Tuning an antibody against phage lambda protein FI

The surface our antibody covers on DNA-packaging protein FI of Escherichia phage lambda includes an exposed strand, acidic stretches of helix, and loops that mix charged and hydrophobic side chains. The structures are computed, and every verdict on binding is a prediction drawn from a modeled interface, not a measurement.

The target sequence: MTKDELIARLRSLGEQLNRDVSLTGTKEELALRVAELKEELDDTDETAGQDTPLSRENVLTGHENEVGSAQPDTVILDTSELVTVVALVKLHTDALHATRDEPVAFVLPGTAFRVSAGVAAEMTERGLARMQ

The starting antibody Fv: VH: QVQLVQSGAEVKKPGSSVKVSCKASGGTSRRYRNSWVRQAPGQGLEYLGWINTSEGILKYNEKFKGRVTITADKSTSTAYMELSSLRSEDTAVYYCARRRIPWTSSDPYIVYWGQGTMVTVSS VL: DVVMTQSPLSLPVTLGQPASISCRSSQSLVDSDGDTYLYWFQQRPGQSPRRLIYKASNRFSGVPDRFSGSGSGTDFTLKISRVEAEDVGVYYCMQAFQSLYTFGQGTKLEIK

Co-folded model of the target and the binder:
């Protein structure tokens, strides 16, 4: 698709979502933004959020028994599954800093960061990041 | 359209705990962050923390170290916040908020708010 | 943590006149791509906060044209060109440069 076609799609999706959307960026950034808005439009359809029951991980908890100054501000529920990836585009997803147990608000292209293996696989499939 | 419904108002004594629930209905986002924000009477907004169920990450405001526990039950689309060792200064309206976590969207902030839950701590 | 400081904290305005609210951050909210992680919210009496402005200057859909945001770096301004009765409430700036967001103290806008 051309950049102009992507901009036209973004305008149409913004109207359907009743939202002002950014029309600037590289062709790749615009294409990913189109894909995300299409997913958001699909999410406004009823019932789709029960696609698979997550049996053993349905309840997520933080550290409830730690009291005092030693409790970390960031809790990672499964550290054994973290992998390092490198951003191929600017990302606004929740992720961990490459070396600190600290969530980041955004990731710039070329920056290493950590996510779960499942999220890393999804990012790689979508062309958002590459394995380090 | 997502709707967030919180549990009802509570009156608590100092030193006790409160657990507030926030049930989402409508929308079906697979990737979301549940956040908790409070507002004391006549005061501004203050983040307690958030949970991202897709990433398995929680972030707490260090001001509340050890007193706040945030959980989520994916099967019921319900998030919870528990505040322990209550003090009179914890009297506030507690809000939950949910937003879809985008990959590259330019709109990465809170989209939906619950109605708020008044928690009164009095001796 | 990024500290957000608003002024004024109380803003009485004559109906139909302009209003201006300042917000200052303790560090730059701009990344190397030039994106600015500053947001404005409105909270009407007895209601949950509602979004107004994203990335310093962009109105959310459904926000009237009389609202505008400007600024960069550490200094930001929300302007209302002609205050209407429905604009009464508290206005907050918020940073999203860090993963845990912080709000300014709020500016209470009242019709005098």
């Amino acid at each position: 698709m051309t950049k102009d076609e992507l901009i036209a799609r973004l305008r149409s999706l913004g109207e359907q979502l009743n939202r002002d959307v950014s029309l600037t960026g590289t062709k790749e950034e615009l294409a990913l933004r189109v894909a995300e808005l299409k997913e958001e439009l699909d999410d406004t359809d009823e019932t789709a959020g029960q696609d698979t029951p997550l049996s053993r991980e349905n309840v997520l908890t933080g550290h409830e028994n730690e009291v005092g100054s030693a409790q970390p501000d960031t809790v990672i529920l499964d550290t054994s599954e973290l992998v390092t990836v490198v951003a191929l585009v600017k990302l606004h997803t929740d992720a961990l800093h490459a070396t600190r147990d600290e969530p980041v608000a955004f990731v710039l292209p070329g920056t290493a960061f950590r996510v779960s293996a499942g999220v890393a696989a999804e990012m790689t499939e979508r062309g958002l990041a590459r394995m380090q | 359209q997502v709707q967030l419904v919180q549990s009802g108002a509570e009156v608590k004594k100092p030193g006790s705990s409160v657990k507030v629930s926030c049930k989402a209905s409508g929308g079906t986002s697979r990737r979301y962050r549940n956040s908790w924000v409070r507002q004391a009477p006549g005061q501004g907004l203050e983040y307690l923390g958030w949970i991202n169920t897709s990433e398995g990450i929680l972030k707490y405001n260090e001001k509340f170290k050890g007193r706040v526990t945030i959980t989520a039950d994916k099967s019921t689309s319900t998030a919870y916040m528990e505040l322990s060792s209550l003090r009179s200064e914890d009297t506030a309206v507690y809000y939950c908020a949910r937003r879809r976590i985008p990959w590259t969207s330019s709109d990465p902030y809170i989209v939906y708010w619950g109605q708020g839950t008044m928690v009164t701590v009095s001796s | 943590d990024v500290v957000m400081t608003q002024s004024p904290l109380s803003l009485p305005v004559t109906l139909g006149q302009p209003a201006s609210i300042s917000c200052r951050s303790s560090q730059s909210l701009v990344d190397s791509d030039g994106d600015t992680y500053l947001y404005w919210f409105q909270q009407r009496p007895g209601q949950s906060p509602r979004r107004l402005i994203y990335k310093a200057s962009n109105r959310f859909s459904g926000v009237p044209d009389r609202f505008s945001g400007s600024g960069s770096g550490t200094d930001f301004t929300l302007k209302i060109s002609r205050v209407e009765a429905e604009d009464v409430g508290v206005y907050y700036c918020m940073q999203a440069f860090q993963s845990l967001y912080t709000f300014g103290q709020g500016t209470k806008l009242e019709i005098k």

Antibody residues are marked HC or LC for the heavy or light chain and numbered sequentially along each; unmarked residues are the target's. Each round mutates the template, the best design so far.

What happens with LC Asp31Trp, when this CDR-L1 aspartate forms a salt bridge with Lys90 and rests against Phe106? Predicted binding is about the same, and the template stays. The pose shifts, and the tryptophan lies against Phe106, Val107 and Leu108, so hydrophobic contact may roughly repay the lost charge pair.

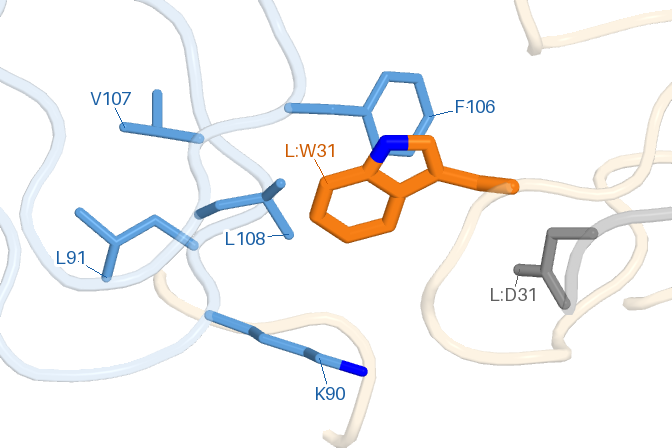
LC Asp31Trp near Lys90, Phe106 and Leu108, with the old side chain gray, the new one orange and target residues blue. Throughout, dashed lines are the polar contacts of just the one model drawn; the text counts only contacts that most of the models share.

How about HC Arg31Lys/Thr53Leu, where the CDR-H1 arginine hydrogen-bonds to Thr93 and the CDR-H2 threonine touches Leu60? The pair comes out slightly ahead in the prediction and becomes the template. The lysine forms a salt bridge with Glu122, though it sits near the positive Arg126, and the leucine stays on Leu60. Either the charge pair or the greasier contact could be responsible.

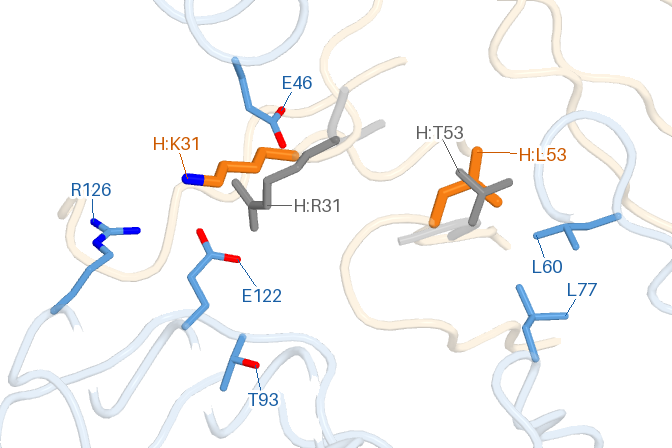
HC Arg31Lys/Thr53Leu with Leu60, Thr93, Glu122 and Arg126.

HC Ser29 in CDR-H1 lies against Asp43, so what does HC Ser29Phe do? Predicted binding is weaker. The antibody shifts and the ring finds no lasting partner, suggesting that a small polar group better suits this acidic neighborhood.

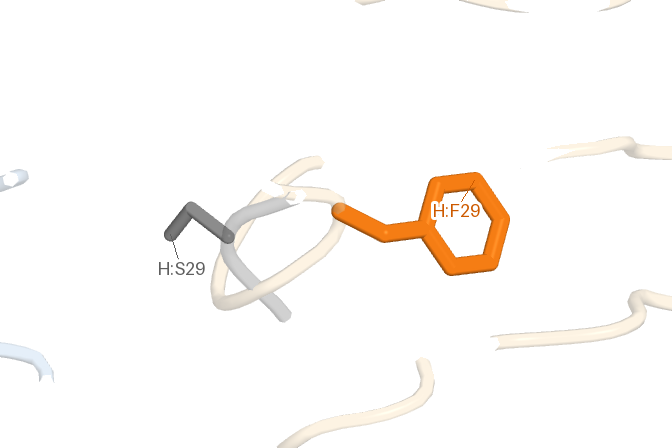
HC Ser29Phe, with the old binder laid onto the new pose and no target residue near enough to draw.

What follows from HC Leu58His, given that this CDR-H2 leucine pairs its backbone with Val75 and nestles against Val75 and Leu77? It underperforms in silico. In a shifted pose, histidine hydrogen-bonds to Glu64 and the Leu60 backbone and touches Thr61 and Val75, but the backbone pairing is gone. The new polar bonds seem a poor exchange for a hydrophobic fit along the strand.

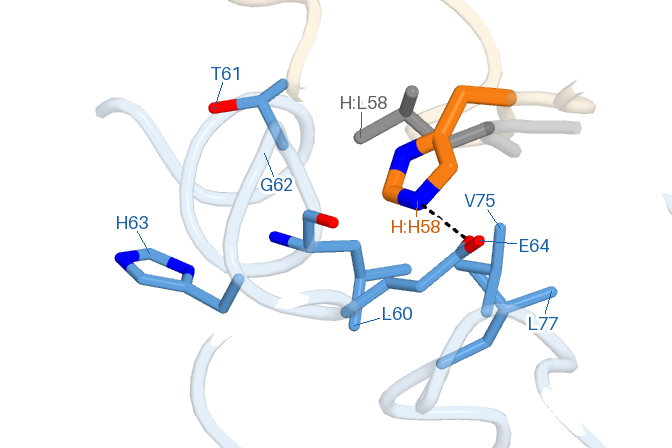
HC Leu58His among Leu60, Glu64, Val75 and Leu77.

HC Glu55 in CDR-H2 hydrogen-bonds to Thr93 and the backbones of Asp94 and Ala95, despite the like charge of Asp94, while LC Gln98 in CDR-L3 grazes Ala105. What would you expect of HC Glu55Lys/LC Gln98Phe? The predicted effect is strongly negative. No reliable pose emerges, so there are no contacts to explain it. Lysine cannot accept hydrogen bonds as glutamate does, which may matter, but either mutation could be at fault.

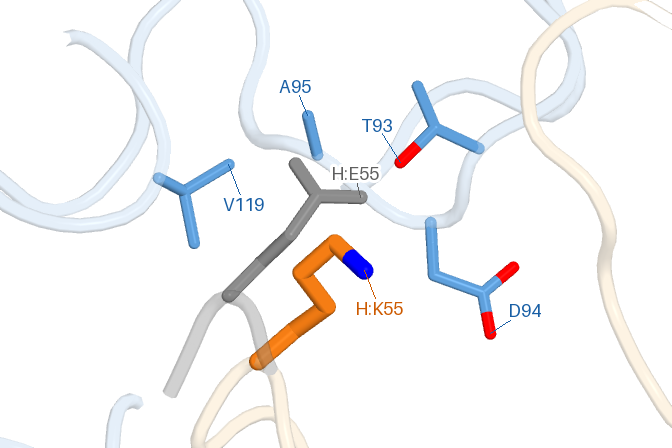
HC Glu55Lys with Thr93, Asp94 and Ala95.

How does HC Gly56Tyr fare, replacing a CDR-H2 glycine whose backbone bonds to that of Leu77? It falls far behind in the prediction. That bond survives, and tyrosine adds hydrogen bonds to Gln50 and Thr52, but the pose moves and HC Lys31 loses Glu122. The loop probably needs glycine's small size or flexibility here.

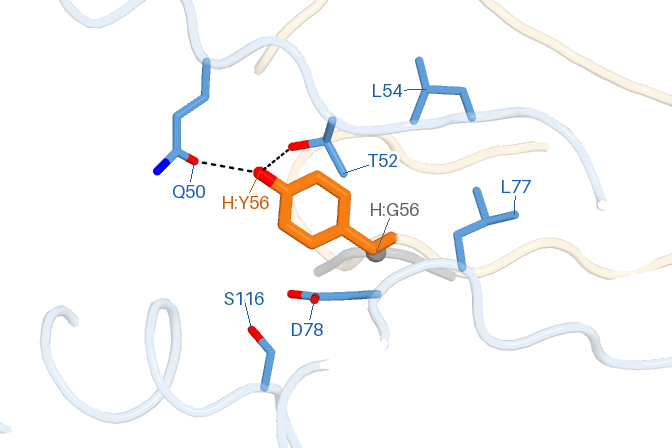
HC Gly56Tyr beside Gln50, Thr52, Leu77 and Asp78.

In the same loop, HC Asn52 hydrogen-bonds to Asp94, and HC Lys59 bonds to Thr74 while touching Asp73 and Pro103. Where does HC Asn52Lys/Lys59Leu land? It is inferior by the score. The antibody shifts, the new lysine touches Asp94 without forming a salt bridge, and the leucine only brushes Asp73 and Thr74. Losing either hydrogen bond could account for the decline.

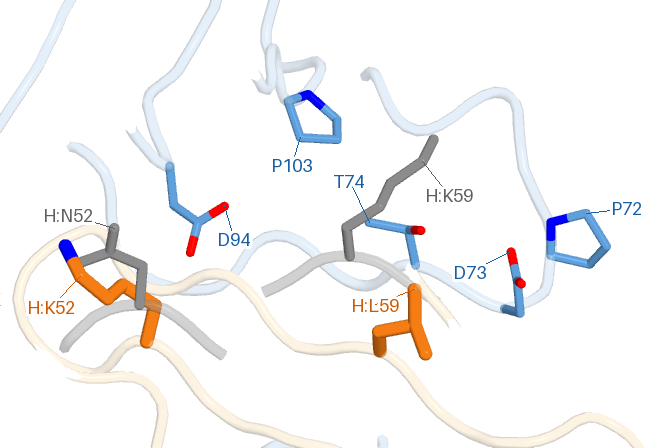
HC Asn52Lys/Lys59Leu with Asp73, Thr74, Asp94 and Pro103.

And if that partner of Asp94 changes alone, as HC Asn52Phe? Predicted binding is much weaker. The ring scarcely reaches Asp94, and in the altered pose HC Trp50 leaves Pro103. A compact hydrogen-bond donor appears to suit this aspartate.

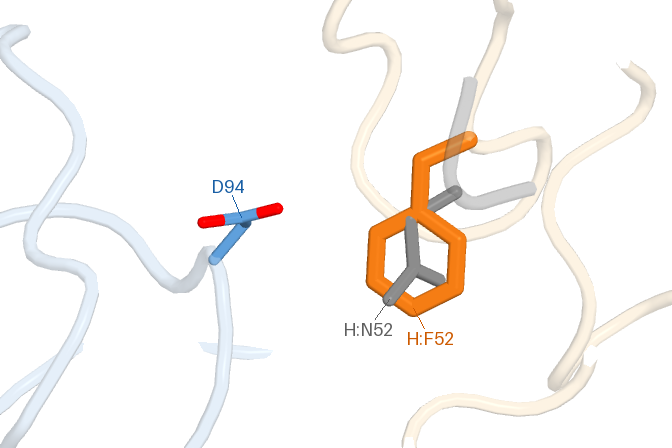
HC Asn52Phe next to Asp94.

HC Trp103 in CDR-H3 pairs its backbone with His92 and sits among Thr93, Val119, Glu122, Met123 and Leu128; LC Ser32 in CDR-L1 skims Leu108. What comes of HC Trp103Ile/LC Ser32Trp? The design underperforms badly in silico. The pose shifts, and isoleucine keeps the backbone bond but loses Thr93, Val119 and Leu128, while the new tryptophan meets Lys90, Phe106 and Leu108. Poorer coverage by HC Ile103 is a plausible cause, though the two mutations cannot be separated.

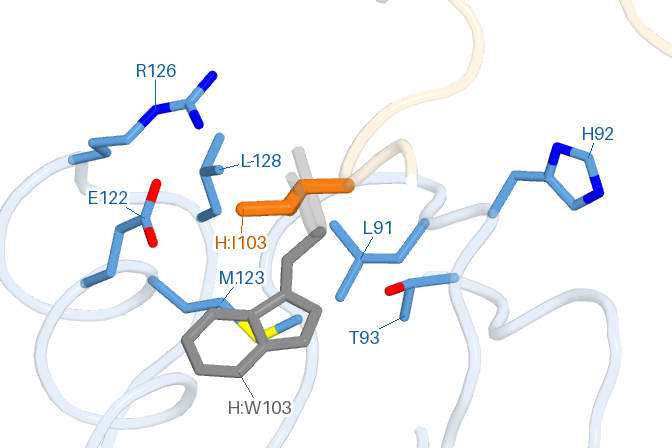
HC Trp103Ile with His92, Glu122, Met123 and Leu128.

HC Pro102 in CDR-H3 has no consistent target contact, so what does HC Pro102Arg bring? Predicted binding is stronger, and this is the new template. The arginine forms a salt bridge with Glu39, and HC Arg100 regains one with Asp43. Added positive charge likely complements this acidic helix, and removing proline may also let the loop adjust.

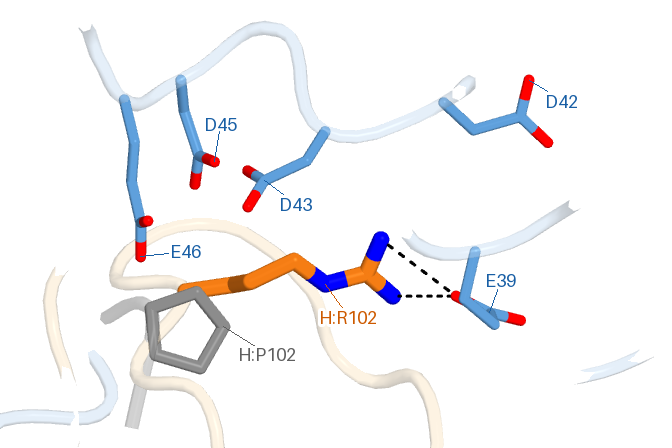
HC Pro102Arg with Glu39, Asp42, Asp43 and Glu46.

What about HC Ile51Tyr/Ser106Thr, where the CDR-H2 isoleucine leans on Leu77 and the CDR-H3 serine just reaches His92? The predicted effect is negative. Tyrosine contacts Leu54 instead, threonine holds no stable contact, and framework residue HC Thr71 slips off Leu60 and Thr61. The larger ring may drive this shift, but the threonine could contribute.

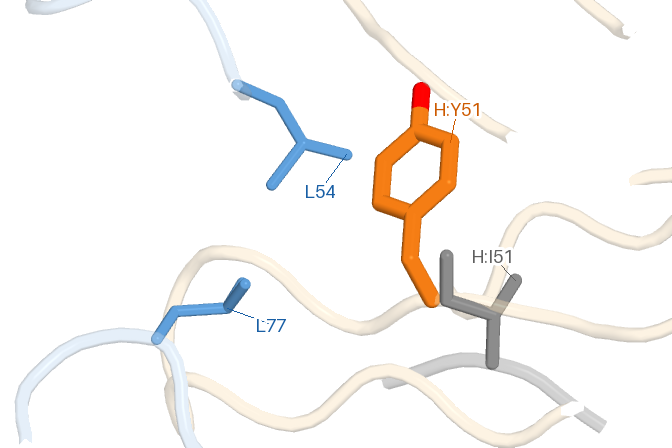
HC Ile51Tyr near Leu54 and Leu77.

HC Ser54 in CDR-H2 makes only glancing contact with Val119. Which way does HC Ser54Tyr go? It slightly outperforms the template in silico and is carried forward. Tyrosine hydrogen-bonds to Glu122, presumably spanning a gap that serine cannot.

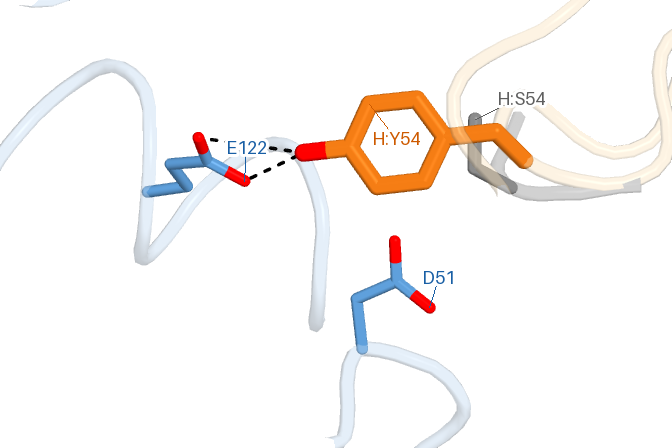
HC Ser54Tyr with Asp51 and Glu122.

What does LC Ser99Ala do to a CDR-L3 position resting on Pro103? The prediction is essentially level, so serine stays. Alanine still meets Pro103 despite a shift in pose, which suggests the hydroxyl contributes little.

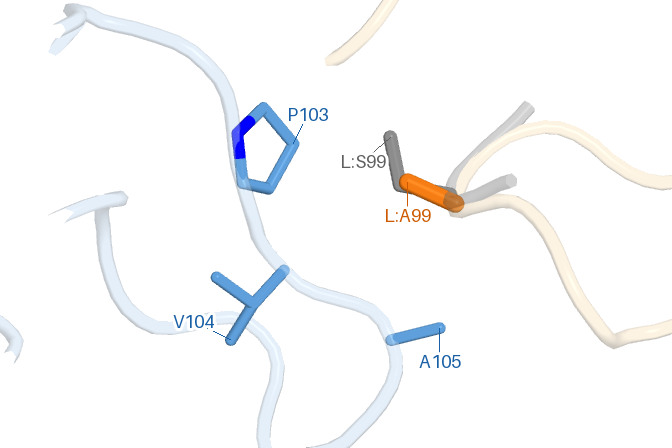
LC Ser99Ala beside Pro103, Val104 and Ala105.

How does HC Trp103Phe compare, at the tryptophan that bonds to His92 and covers Val119, Met123 and Leu128? Predicted binding hardly changes, and the template keeps tryptophan. Phenylalanine preserves those contacts and adds a backbone hydrogen bond to Glu39, so a smaller aromatic ring seems sufficient.

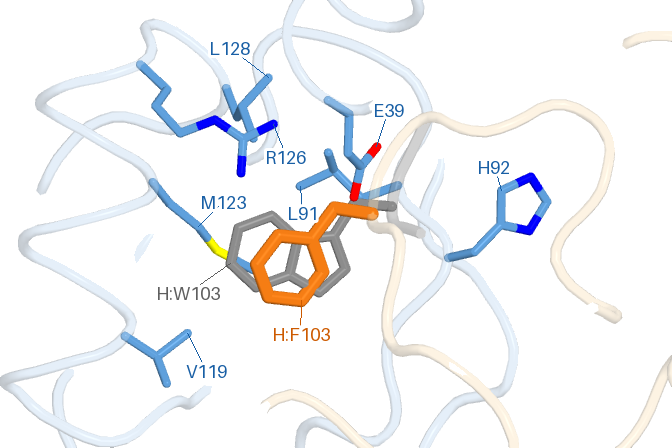
HC Trp103Phe with Glu39, His92, Val119, Met123 and Leu128.

The best design overall carries HC Arg31Lys/Thr53Leu/Ser54Tyr/Pro102Arg, and its predicted binding is far stronger than that of the starting antibody. Its interface is modeled with confidence, with HC Arg102 now paired to Asp43.

Its sequence: VH: QVQLVQSGAEVKKPGSSVKVSCKASGGTSRKYRNSWVRQAPGQGLEYLGWINLYEGILKYNEKFKGRVTITADKSTSTAYMELSSLRSEDTAVYYCARRRIRWTSSDPYIVYWGQGTMVTVSS VL: DVVMTQSPLSLPVTLGQPASISCRSSQSLVDSDGDTYLYWFQQRPGQSPRRLIYKASNRFSGVPDRFSGSGSGTDFTLKISRVEAEDVGVYYCMQAFQSLYTFGQGTKLEIK

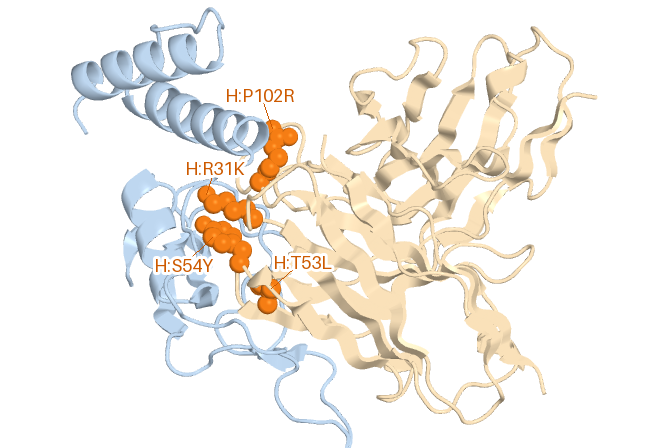
The final complex, with the target pale blue, the binder pale orange and side chains that differ from the start as orange spheres.

So what does this target want? The predictions favor positive side chains at HC 100 and 102, facing the acidic helix around Asp43, and a long hydrogen-bond donor at HC 54 for Glu122. HC Lys31 also reaches Glu122, though its gain is seen only together with HC Leu53. An aromatic ring at HC 103 covers Val119, Met123 and Leu128, while CDR-L1 aspartates meet Lys90, with some freedom at LC 31 and, beside Pro103, at LC 99.

In CDR-H2, the predictions favor keeping HC Asn52 on Asp94, and glycine at HC 56 and leucine at HC 58 along Val75 and Leu77. Paired mutations argue less firmly for retaining HC Ile51, HC Glu55 and HC Lys59. The changes to avoid are bulky rings at HC 29, 52, 56 and 58, which displace the modeled antibody and weaken predicted binding even when they make new contacts.